# Reshaping a minibinder against an Imm52 family immunity protein

The target, an Imm52 family immunity protein from Capnocytophaga: MKYAKIESISIIWGARKESIESITDKVVTSLEHLSMRFPDIFSKFYCLGNNLQSSLKQEVFINKECITNILKEKLDKEDEAFGTRIGLWNGKKEYEEQASCSAKLGSYSQYLFNNFVLDLPKNTSYTLEEIKDTIFLLNKLFIGEEIKINGETQVSF

The starting binder, 63 residues long: RSNYTFEDYYKDFRDLVERSVPSLSEDEVRKIARQLAKDVIENGFSMADVIELFLRQVRRASQ

Predicted complex (target, then binder):
Amino acid sequence: MKYAKIESISIIWGARKESIESITDKVVTSLEHLSMRFPDIFSKFYCLGNNLQSSLKQEVFINKECITNILKEKLDKEDEAFGTRIGLWNGKKEYEEQASCSAKLGSYSQYLFNNFVLDLPKNTSYTLEEIKDTIFLLNKLFIGEEIKINGETQVSF
Amino acid sequence: RSNYTFEDYYKDFRDLVERSVPSLSEDEVRKIARQLAKDVIENGFSMADVIELFLRQVRRASQ
């Protein structure tokens, strides 16, 4: 197998106008899956920020109200066609245990992409077989057009 | 060594957008370049990935 250790998964799609309500539901569903599938990795979520201390004060709860508020705050102020963004991490103290997920959503600008990116901890060694159901779930949820694993575009998945 | 900042990415992407879509206004170039820089800074894509994806969209938009 080319990918004996999966570190990063990216689901990518082109221009797609989506309501805040629709993308909130997709984000909540994805985080619920990650928390359930990887409970030791994703027991808690925090907003990514410029420094560790401020980020750890911004715990994010997996519910529609919390996620909606983040997505509305991050809506592009210059052009609604640029959509919104959310970046989260698991708040682990040790670098090798740190994991994150981020998304750019609701962009319908013809020159831009939308995505959902999952970065697993350096100290994990999931094989493709062990993580393929998560990849399929995320791809189906976001109606992905392209999947990258460890930065490499997949031809057939 | 110096780390690439948002402004550094923005300048590189501005050059790329101007060369790739010369019909865009200065304001449009600025807005798109800011979004590409955010894709690197906020969404964890490498600069190479963002360039590849952008150029793909340029080809699609020209068809």

The target's site combines hydrophobic side chains (Ile12, Phe82, Tyr111, Leu112, Phe113) with basic ones (Arg85, Lys104, Lys148) and acidic ones (Asp76, Glu78, Glu146). The binder meets it mainly with helices 2 and 3.

Every structure and outcome here is computed; none comes from an experiment. Each step mutates the parent, meaning the best binder so far, and is compared with it.

## 1. What do p.Gln35Arg and p.Phe45Leu do?

Binder Gln35 hydrogen-bonds to the target's Asp76 and Arg85, while Phe45 rests on its Ile12, Asn115 and Val117.

Prediction: The variant binds worse. Arg35 pairs with Asp76 but sits near the target's positive Arg85 and Lys104, and Leu45 touches only target Phe113. Repulsion and reduced packing could both contribute.

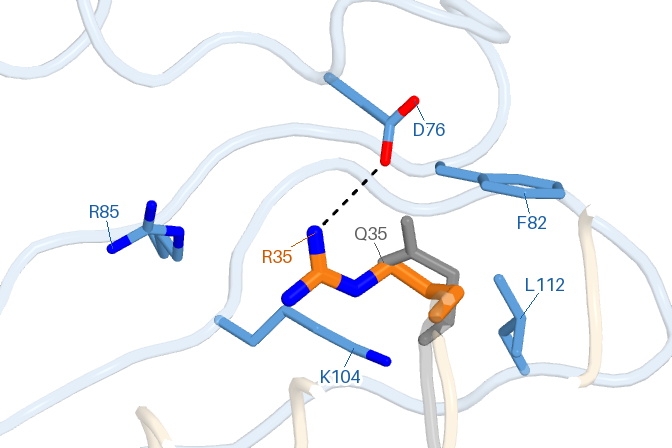
Mutation p.Gln35Arg near target Asp76, Arg85 and Lys104, with the old side chain gray, the new one orange and target residues blue. Dashes in these pictures mark polar contacts in a single prediction; some don't hold up in repeat predictions, and the text doesn't count them.

## 2. How do p.Ile32Trp, p.Asp39Leu and p.Gln57Trp fare?

Binder Ile32 touches target Tyr111, Asp39 forms salt bridges with target Arg85 and Lys104, and Gln57 hydrogen-bonds to the backbone of target Gln110.

Prediction: A far weaker binder is expected. No reliable complex emerges, so contacts cannot explain the result, though the bulky tryptophans may be hard to fit.

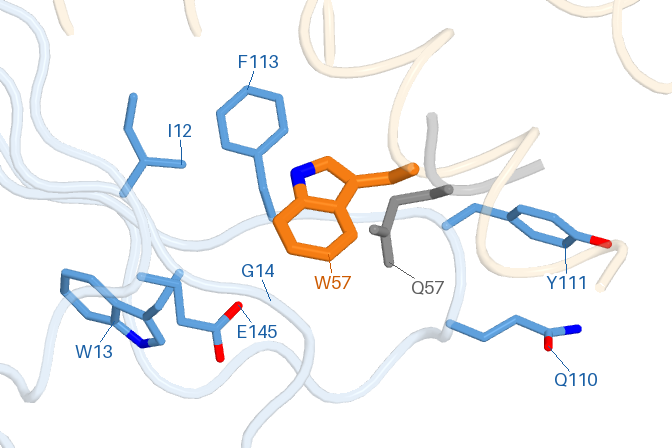
Mutation p.Gln57Trp near target Gln110, Tyr111 and Phe113.

## 3. What about p.Asp39Ile, p.Arg56Lys and p.Gln57Met?

Binder Asp39 and Gln57 hold the polar contacts just described, and Arg56 pairs with target Glu146.

Prediction: This design binds worse. Lys56 keeps its salt bridge, but Ile39 and Met57 offer only packing, both reaching target Phe113. That may not repay the lost polar bonds.

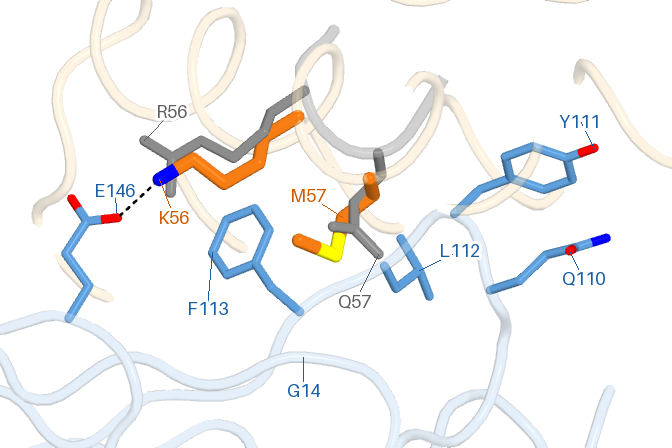
Mutations p.Gln57Met and p.Arg56Lys near target Tyr111, Phe113 and Glu146.

## 4. What comes of p.Lys31Met, p.Arg56Glu and p.Ala61Val?

Binder Lys31 lies against target Glu78 and Phe82, Arg56 pairs with target Glu146, and Ala61 grazes target Gln110 and Tyr111.

Prediction: Binding is about the same, and the parent stays. Met31 keeps only Phe82, while Val61 makes fuller contact. Glu56 faces a like charge in Glu146 but pairs with target Lys148, which loses binder Asp49. Gains and losses may cancel.

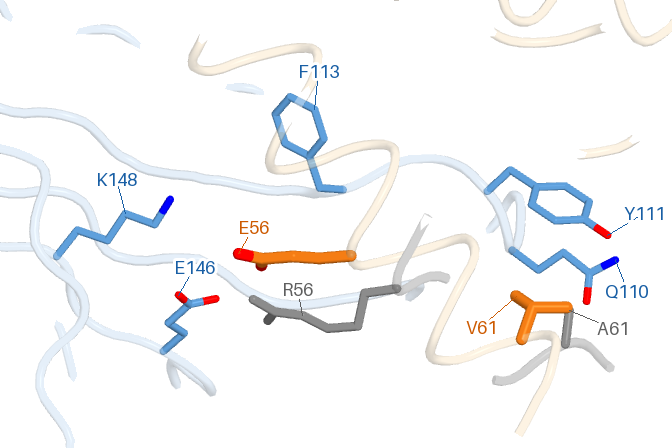
Mutations p.Arg56Glu and p.Ala61Val near target Gln110, Tyr111, Glu146 and Lys148.

## 5. What do p.Glu42Asp, p.Asn43Tyr and p.Glu52Arg change?

Binder Glu42 hardly reaches the target. Asn43 hydrogen-bonds to the target's Arg85, Asn115 and Ala103 backbone, and Glu52 pairs with its Lys148.

Prediction: The design binds better and becomes the parent. Tyr43 keeps the backbone bond and lies across target Ser102, Ala103 and Lys104. Arg52 bonds with target Glu146 and Thr153, despite nearby Lys148, and Asp42 has no lasting contact. The ring and the new bonds are both plausible contributors.

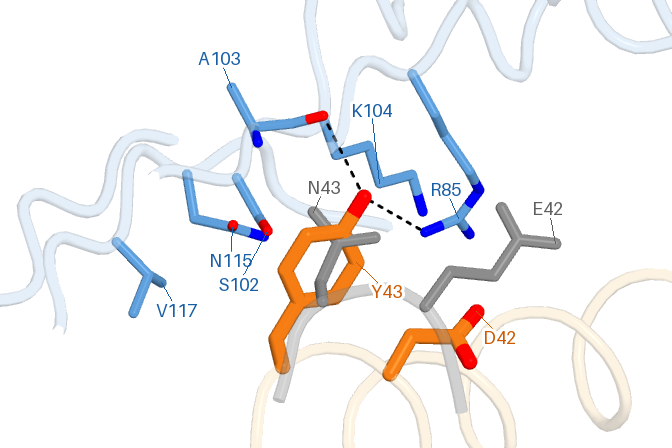
Mutations p.Asn43Tyr and p.Glu42Asp near target Ser102, Ala103 and Lys104.

## 6. How do p.Asp12Leu, p.Gln35Asp and p.Gln57Arg compare?

Binder Asp12 is off the interface. Gln35 now hydrogen-bonds to target Asp76 and Lys104, and Gln57 to the backbone of target Gln110 and Leu112.

Prediction: Binding is much worse. Asp35 pairs with target Arg85 and Lys104 but gives up Asp76, and Arg57 loses the Leu112 bond. Neutral glutamine may suit the mixed charges around position 35, though other mutations accompany both charged replacements.

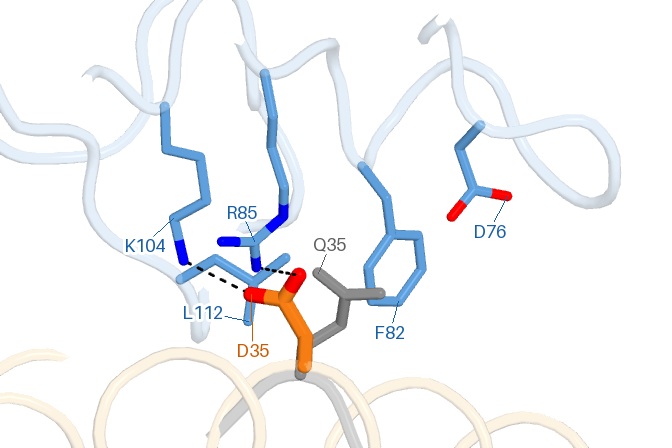
Mutation p.Gln35Asp near target Asp76, Arg85 and Lys104.

## 7. What follows from p.Lys31Ala and p.Gln57Arg?

Binder Lys31 touches target Glu78 and Phe82, while Gln57 holds the backbone on either side of target Tyr111.

Prediction: The pair is expected to give a much weaker binder. Ala31 loses Glu78, and Arg57 reaches target Gly14 but drops the Leu112 bond. Binder Gln35 and Tyr43 also lose hydrogen bonds, suggesting wider loosening.

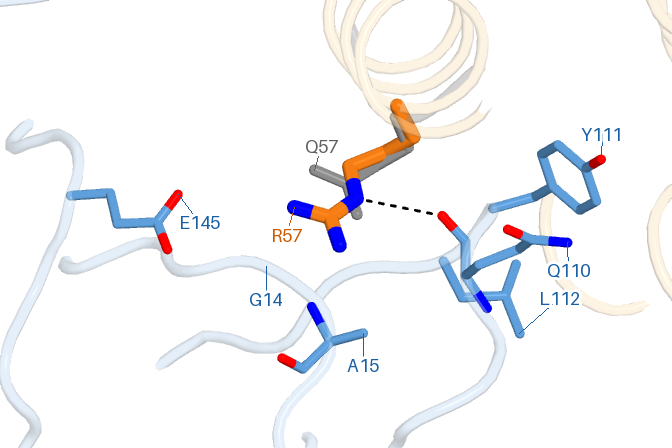
Mutation p.Gln57Arg near target Gly14, Gln110, Tyr111 and Leu112.

## 8. And p.Glu26Asp with p.Gln57Arg?

Binder Glu26 has no lasting target contact, whereas Gln57 bonds to the Gln110 and Leu112 backbone.

Prediction: This variant also binds far worse, and Gln35 and Tyr43 lose the same bonds. Since Asp26 remains off the interface, Arg57 is the likelier cause in this parent.

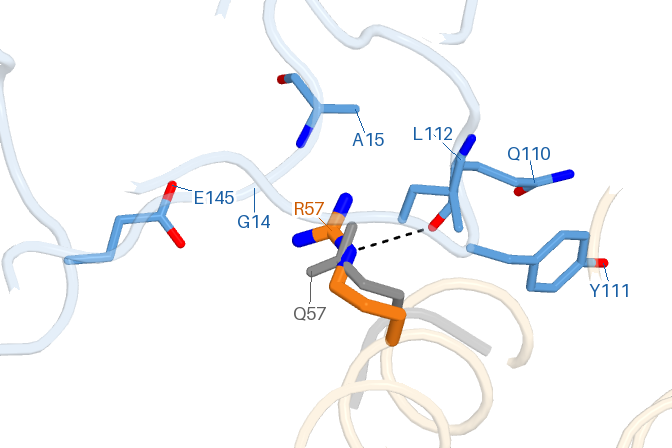
Mutation p.Gln57Arg beside target Gly14, Gln110 and Tyr111.

## 9. What happens with p.Leu36Phe, p.Asp49Phe and p.Gln57Arg?

Binder Leu36 touches target Leu112, Asp49 pairs with target Lys148, and Gln57 lies against target Tyr111.

Prediction: Binding falls sharply. With no trustworthy bound arrangement, the effects of added bulk and altered charge cannot be separated.

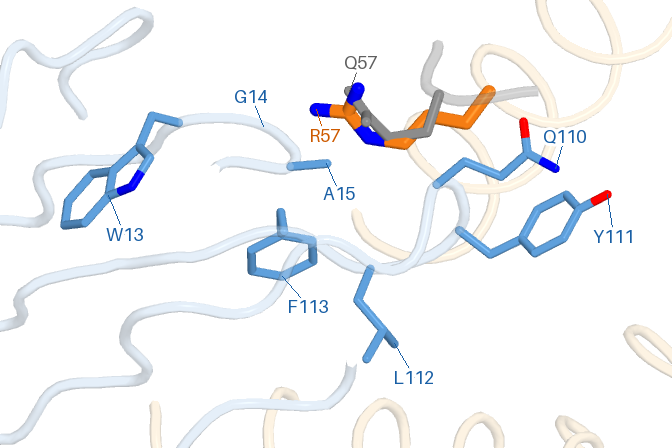
Mutation p.Gln57Arg near target Gln110, Tyr111 and Phe113.

## 10. How does the binder take p.Lys31Ile, p.Ile32Asp and p.Leu36Met?

These helix 2 residues cover the target's Glu78 and Phe82, its Tyr111 and its Leu112, respectively.

Prediction: A much weaker binder is expected, and its placement is uncertain. Burying Asp32 beside Tyr111 could be costly, but there are no dependable contacts to confirm it.

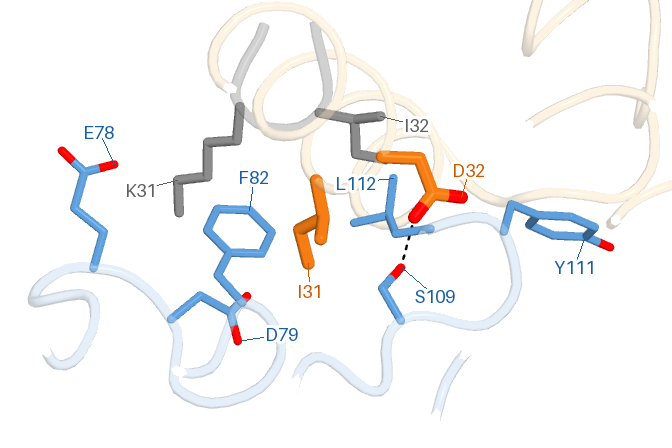
Mutations p.Ile32Asp and p.Lys31Ile near target Glu78, Phe82 and Tyr111.

## 11. What do p.Lys38His and p.Tyr43Leu bring?

Binder Lys38 only brushes target Arg85, while Tyr43 covers the target strand from Ser102 to Lys104.

Prediction: The variant binds worse. His38 remains marginal, and Leu43 barely reaches the target and lacks the Ala103 backbone bond. Losing tyrosine's ring and hydroxyl is the likelier explanation.

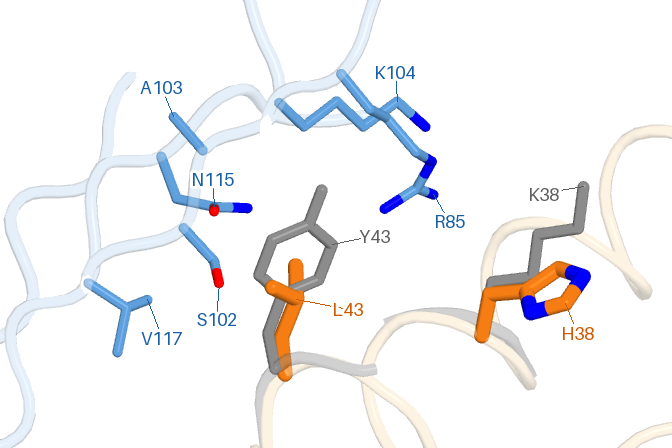
Mutations p.Tyr43Leu and p.Lys38His near target Arg85, Ser102, Ala103 and Lys104.

## 12. Where do p.Asp49Tyr, p.Leu53Glu and p.Arg56Ala lead?

Binder Asp49 and Arg56 pair with target Lys148 and Glu146. Between them, Leu53 sits on target Ile12 and Phe113.

Prediction: Binding is far worse, and the binder shifts. Tyr49 finds target Phe113 and Val117, but Ala56 loses contact. Glu53 pairs with Lys148, yet its charge lies on a hydrophobic patch near Glu146, probably at a cost.

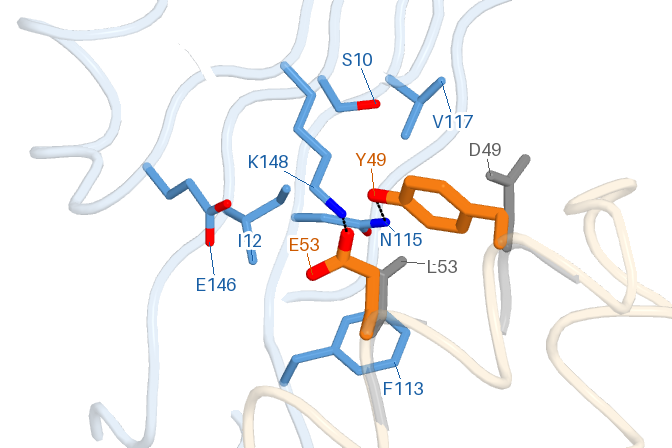
Mutations p.Leu53Glu and p.Asp49Tyr near target Ile12, Phe113 and Lys148, with the old binder laid onto the new pose.

## 13. What is the effect of p.Leu24Phe and p.Phe54Glu?

Binder Leu24 and Phe54 both help enclose target Tyr111.

Prediction: The design is expected to be a far weaker binder, and it sits differently. Phe24 still touches Tyr111, but Glu54 leaves it and pairs with target Lys104. Binder Val21 loses Tyr111 too, suggesting a disrupted hydrophobic pocket.

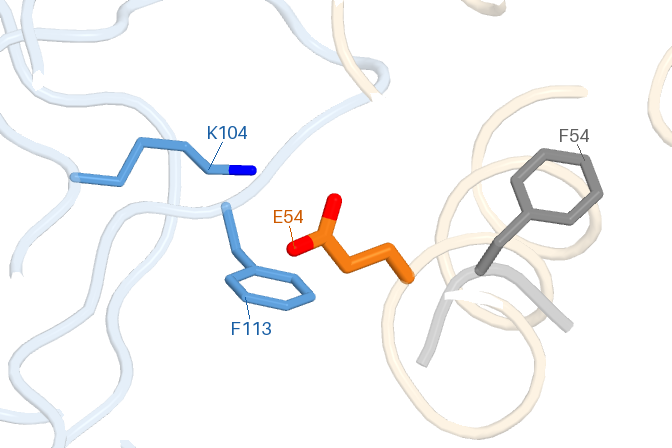
Mutation p.Phe54Glu near target Lys104 and Phe113, with the old binder laid onto the new pose.

## 14. What about p.Val21Met, p.Ile32Trp and p.Arg52Gln?

Binder Val21 and Ile32 line that same pocket, and Arg52 bonds with target Glu146 and Thr153.

Prediction: This set binds much worse. As in step 2, which also has Trp32, no convincing complex forms. Crowding around Tyr111 is possible but unproven.

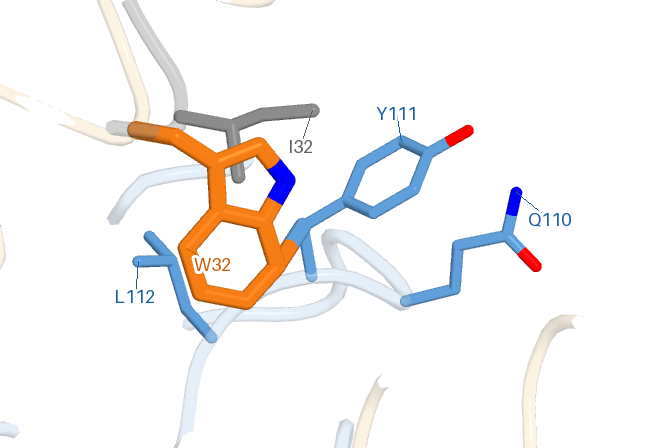
Mutation p.Ile32Trp near target Gln110, Tyr111 and Leu112.

## 15. How do p.Leu24Ile, p.Asp42Arg and p.Arg56Lys perform?

Binder Leu24 touches target Tyr111, Asp42 has no regular partner, and Arg56 pairs with target Glu146.

Prediction: A weaker binder is expected. Ile24 keeps its contact and Arg42 finds none. Lys56 scarcely reaches Glu146, though it made that bridge in step 3. Binder Tyr43 also loses contacts, so the cause is unclear.

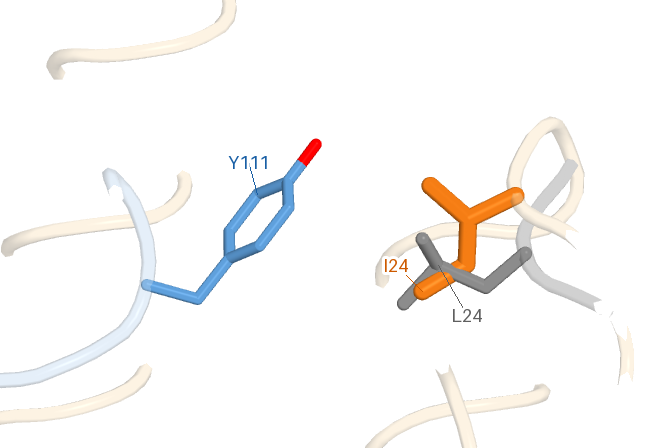
Mutation p.Leu24Ile beside target Tyr111.

## 16. What results from p.Asp42Asn and p.Arg52Lys?

Binder Asp42 sits clear of the target, while Arg52 engages its Glu146 and Thr153.

Prediction: The variant binds worse. Asn42 only grazes target Arg85, and Lys52 holds neither partner. Positive charge alone seems insufficient here; arginine's reach and branched tip probably matter.

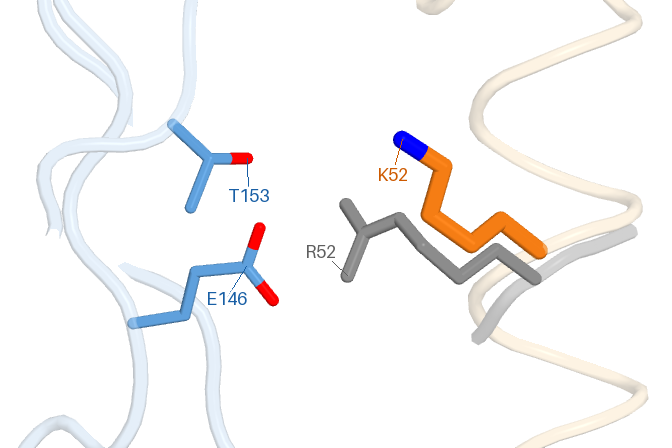
Mutation p.Arg52Lys near target Glu146 and Thr153.

## 17. What do p.Asp39Tyr and p.Gln57Arg do together?

Binder Asp39 pairs with target Lys104 and touches Phe113, while Gln57 bonds to the target's Gln110 and Leu112 backbone.

Prediction: The design binds better, and both mutations are kept. Tyr39 lies against Lys104 and Phe113 and hydrogen-bonds to the Phe113 backbone, a bond that Ile39 in step 3 cannot make. Arg57 contacts target Gly14, Gln110 and Tyr111, as in steps 7 and 8, yet Gln35 and Tyr43 now keep their bonds. Tyr39 may offset or accommodate the arginine, but it is never tested alone.

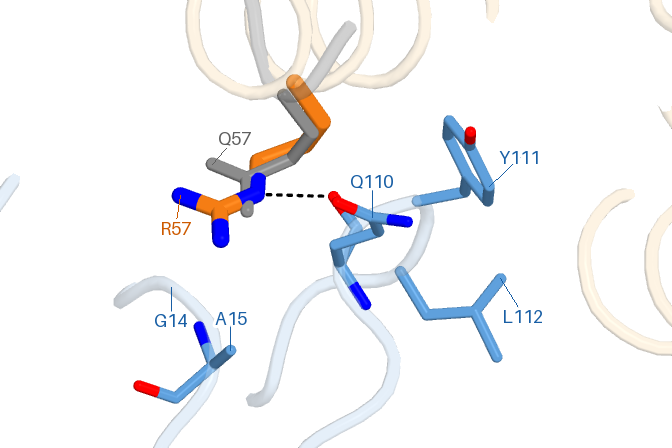
Mutation p.Gln57Arg near target Gly14, Gln110 and Tyr111.

## The best design

The step 17 design carries p.Asp39Tyr, p.Glu42Asp, p.Asn43Tyr, p.Glu52Arg and p.Gln57Arg. It is predicted to bind far better than the start, with a confidently modelled interface.

Its sequence: RSNYTFEDYYKDFRDLVERSVPSLSEDEVRKIARQLAKYVIDYGFSMADVIRLFLRRVRRASQ

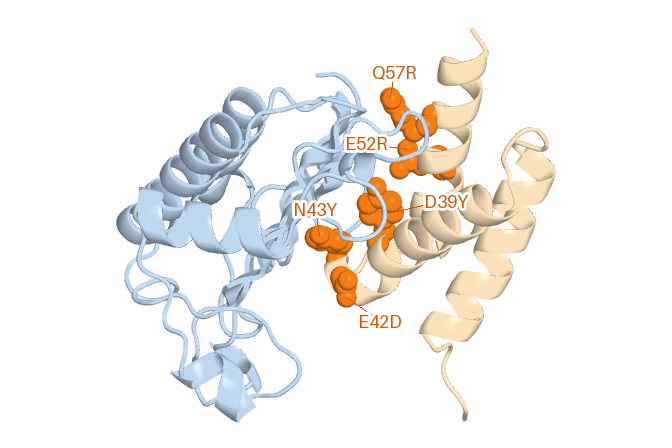
The final complex, with the target pale blue, the binder pale orange and side chains that differ from the start as orange spheres.

## What this target wants

The predictions favor a hydrophobic pocket around target Tyr111, built from binder Val21, Leu24, Ile32, Phe54 and Val58, with Phe45 and Leu53 covering target Ile12 and Phe113. They favor tyrosines at binder positions 39 and 43, each combining packing with a bond to the target backbone, and neutral Gln35 between target Asp76 and Lys104.

Charge is favored around the edges: binder Arg34 meets target Glu78, Asp49 meets Lys148, Arg52 and Arg56 meet Glu146, and Arg60 meets Glu145.

Since mutations come in groups, the cautions are provisional. The predictions argue against acids at binder positions 32, 53 and 54, tryptophan at 32, charge at 35, leucine at 43 or 45, and lysine at 52. They favor Arg57 only in the company of Tyr39.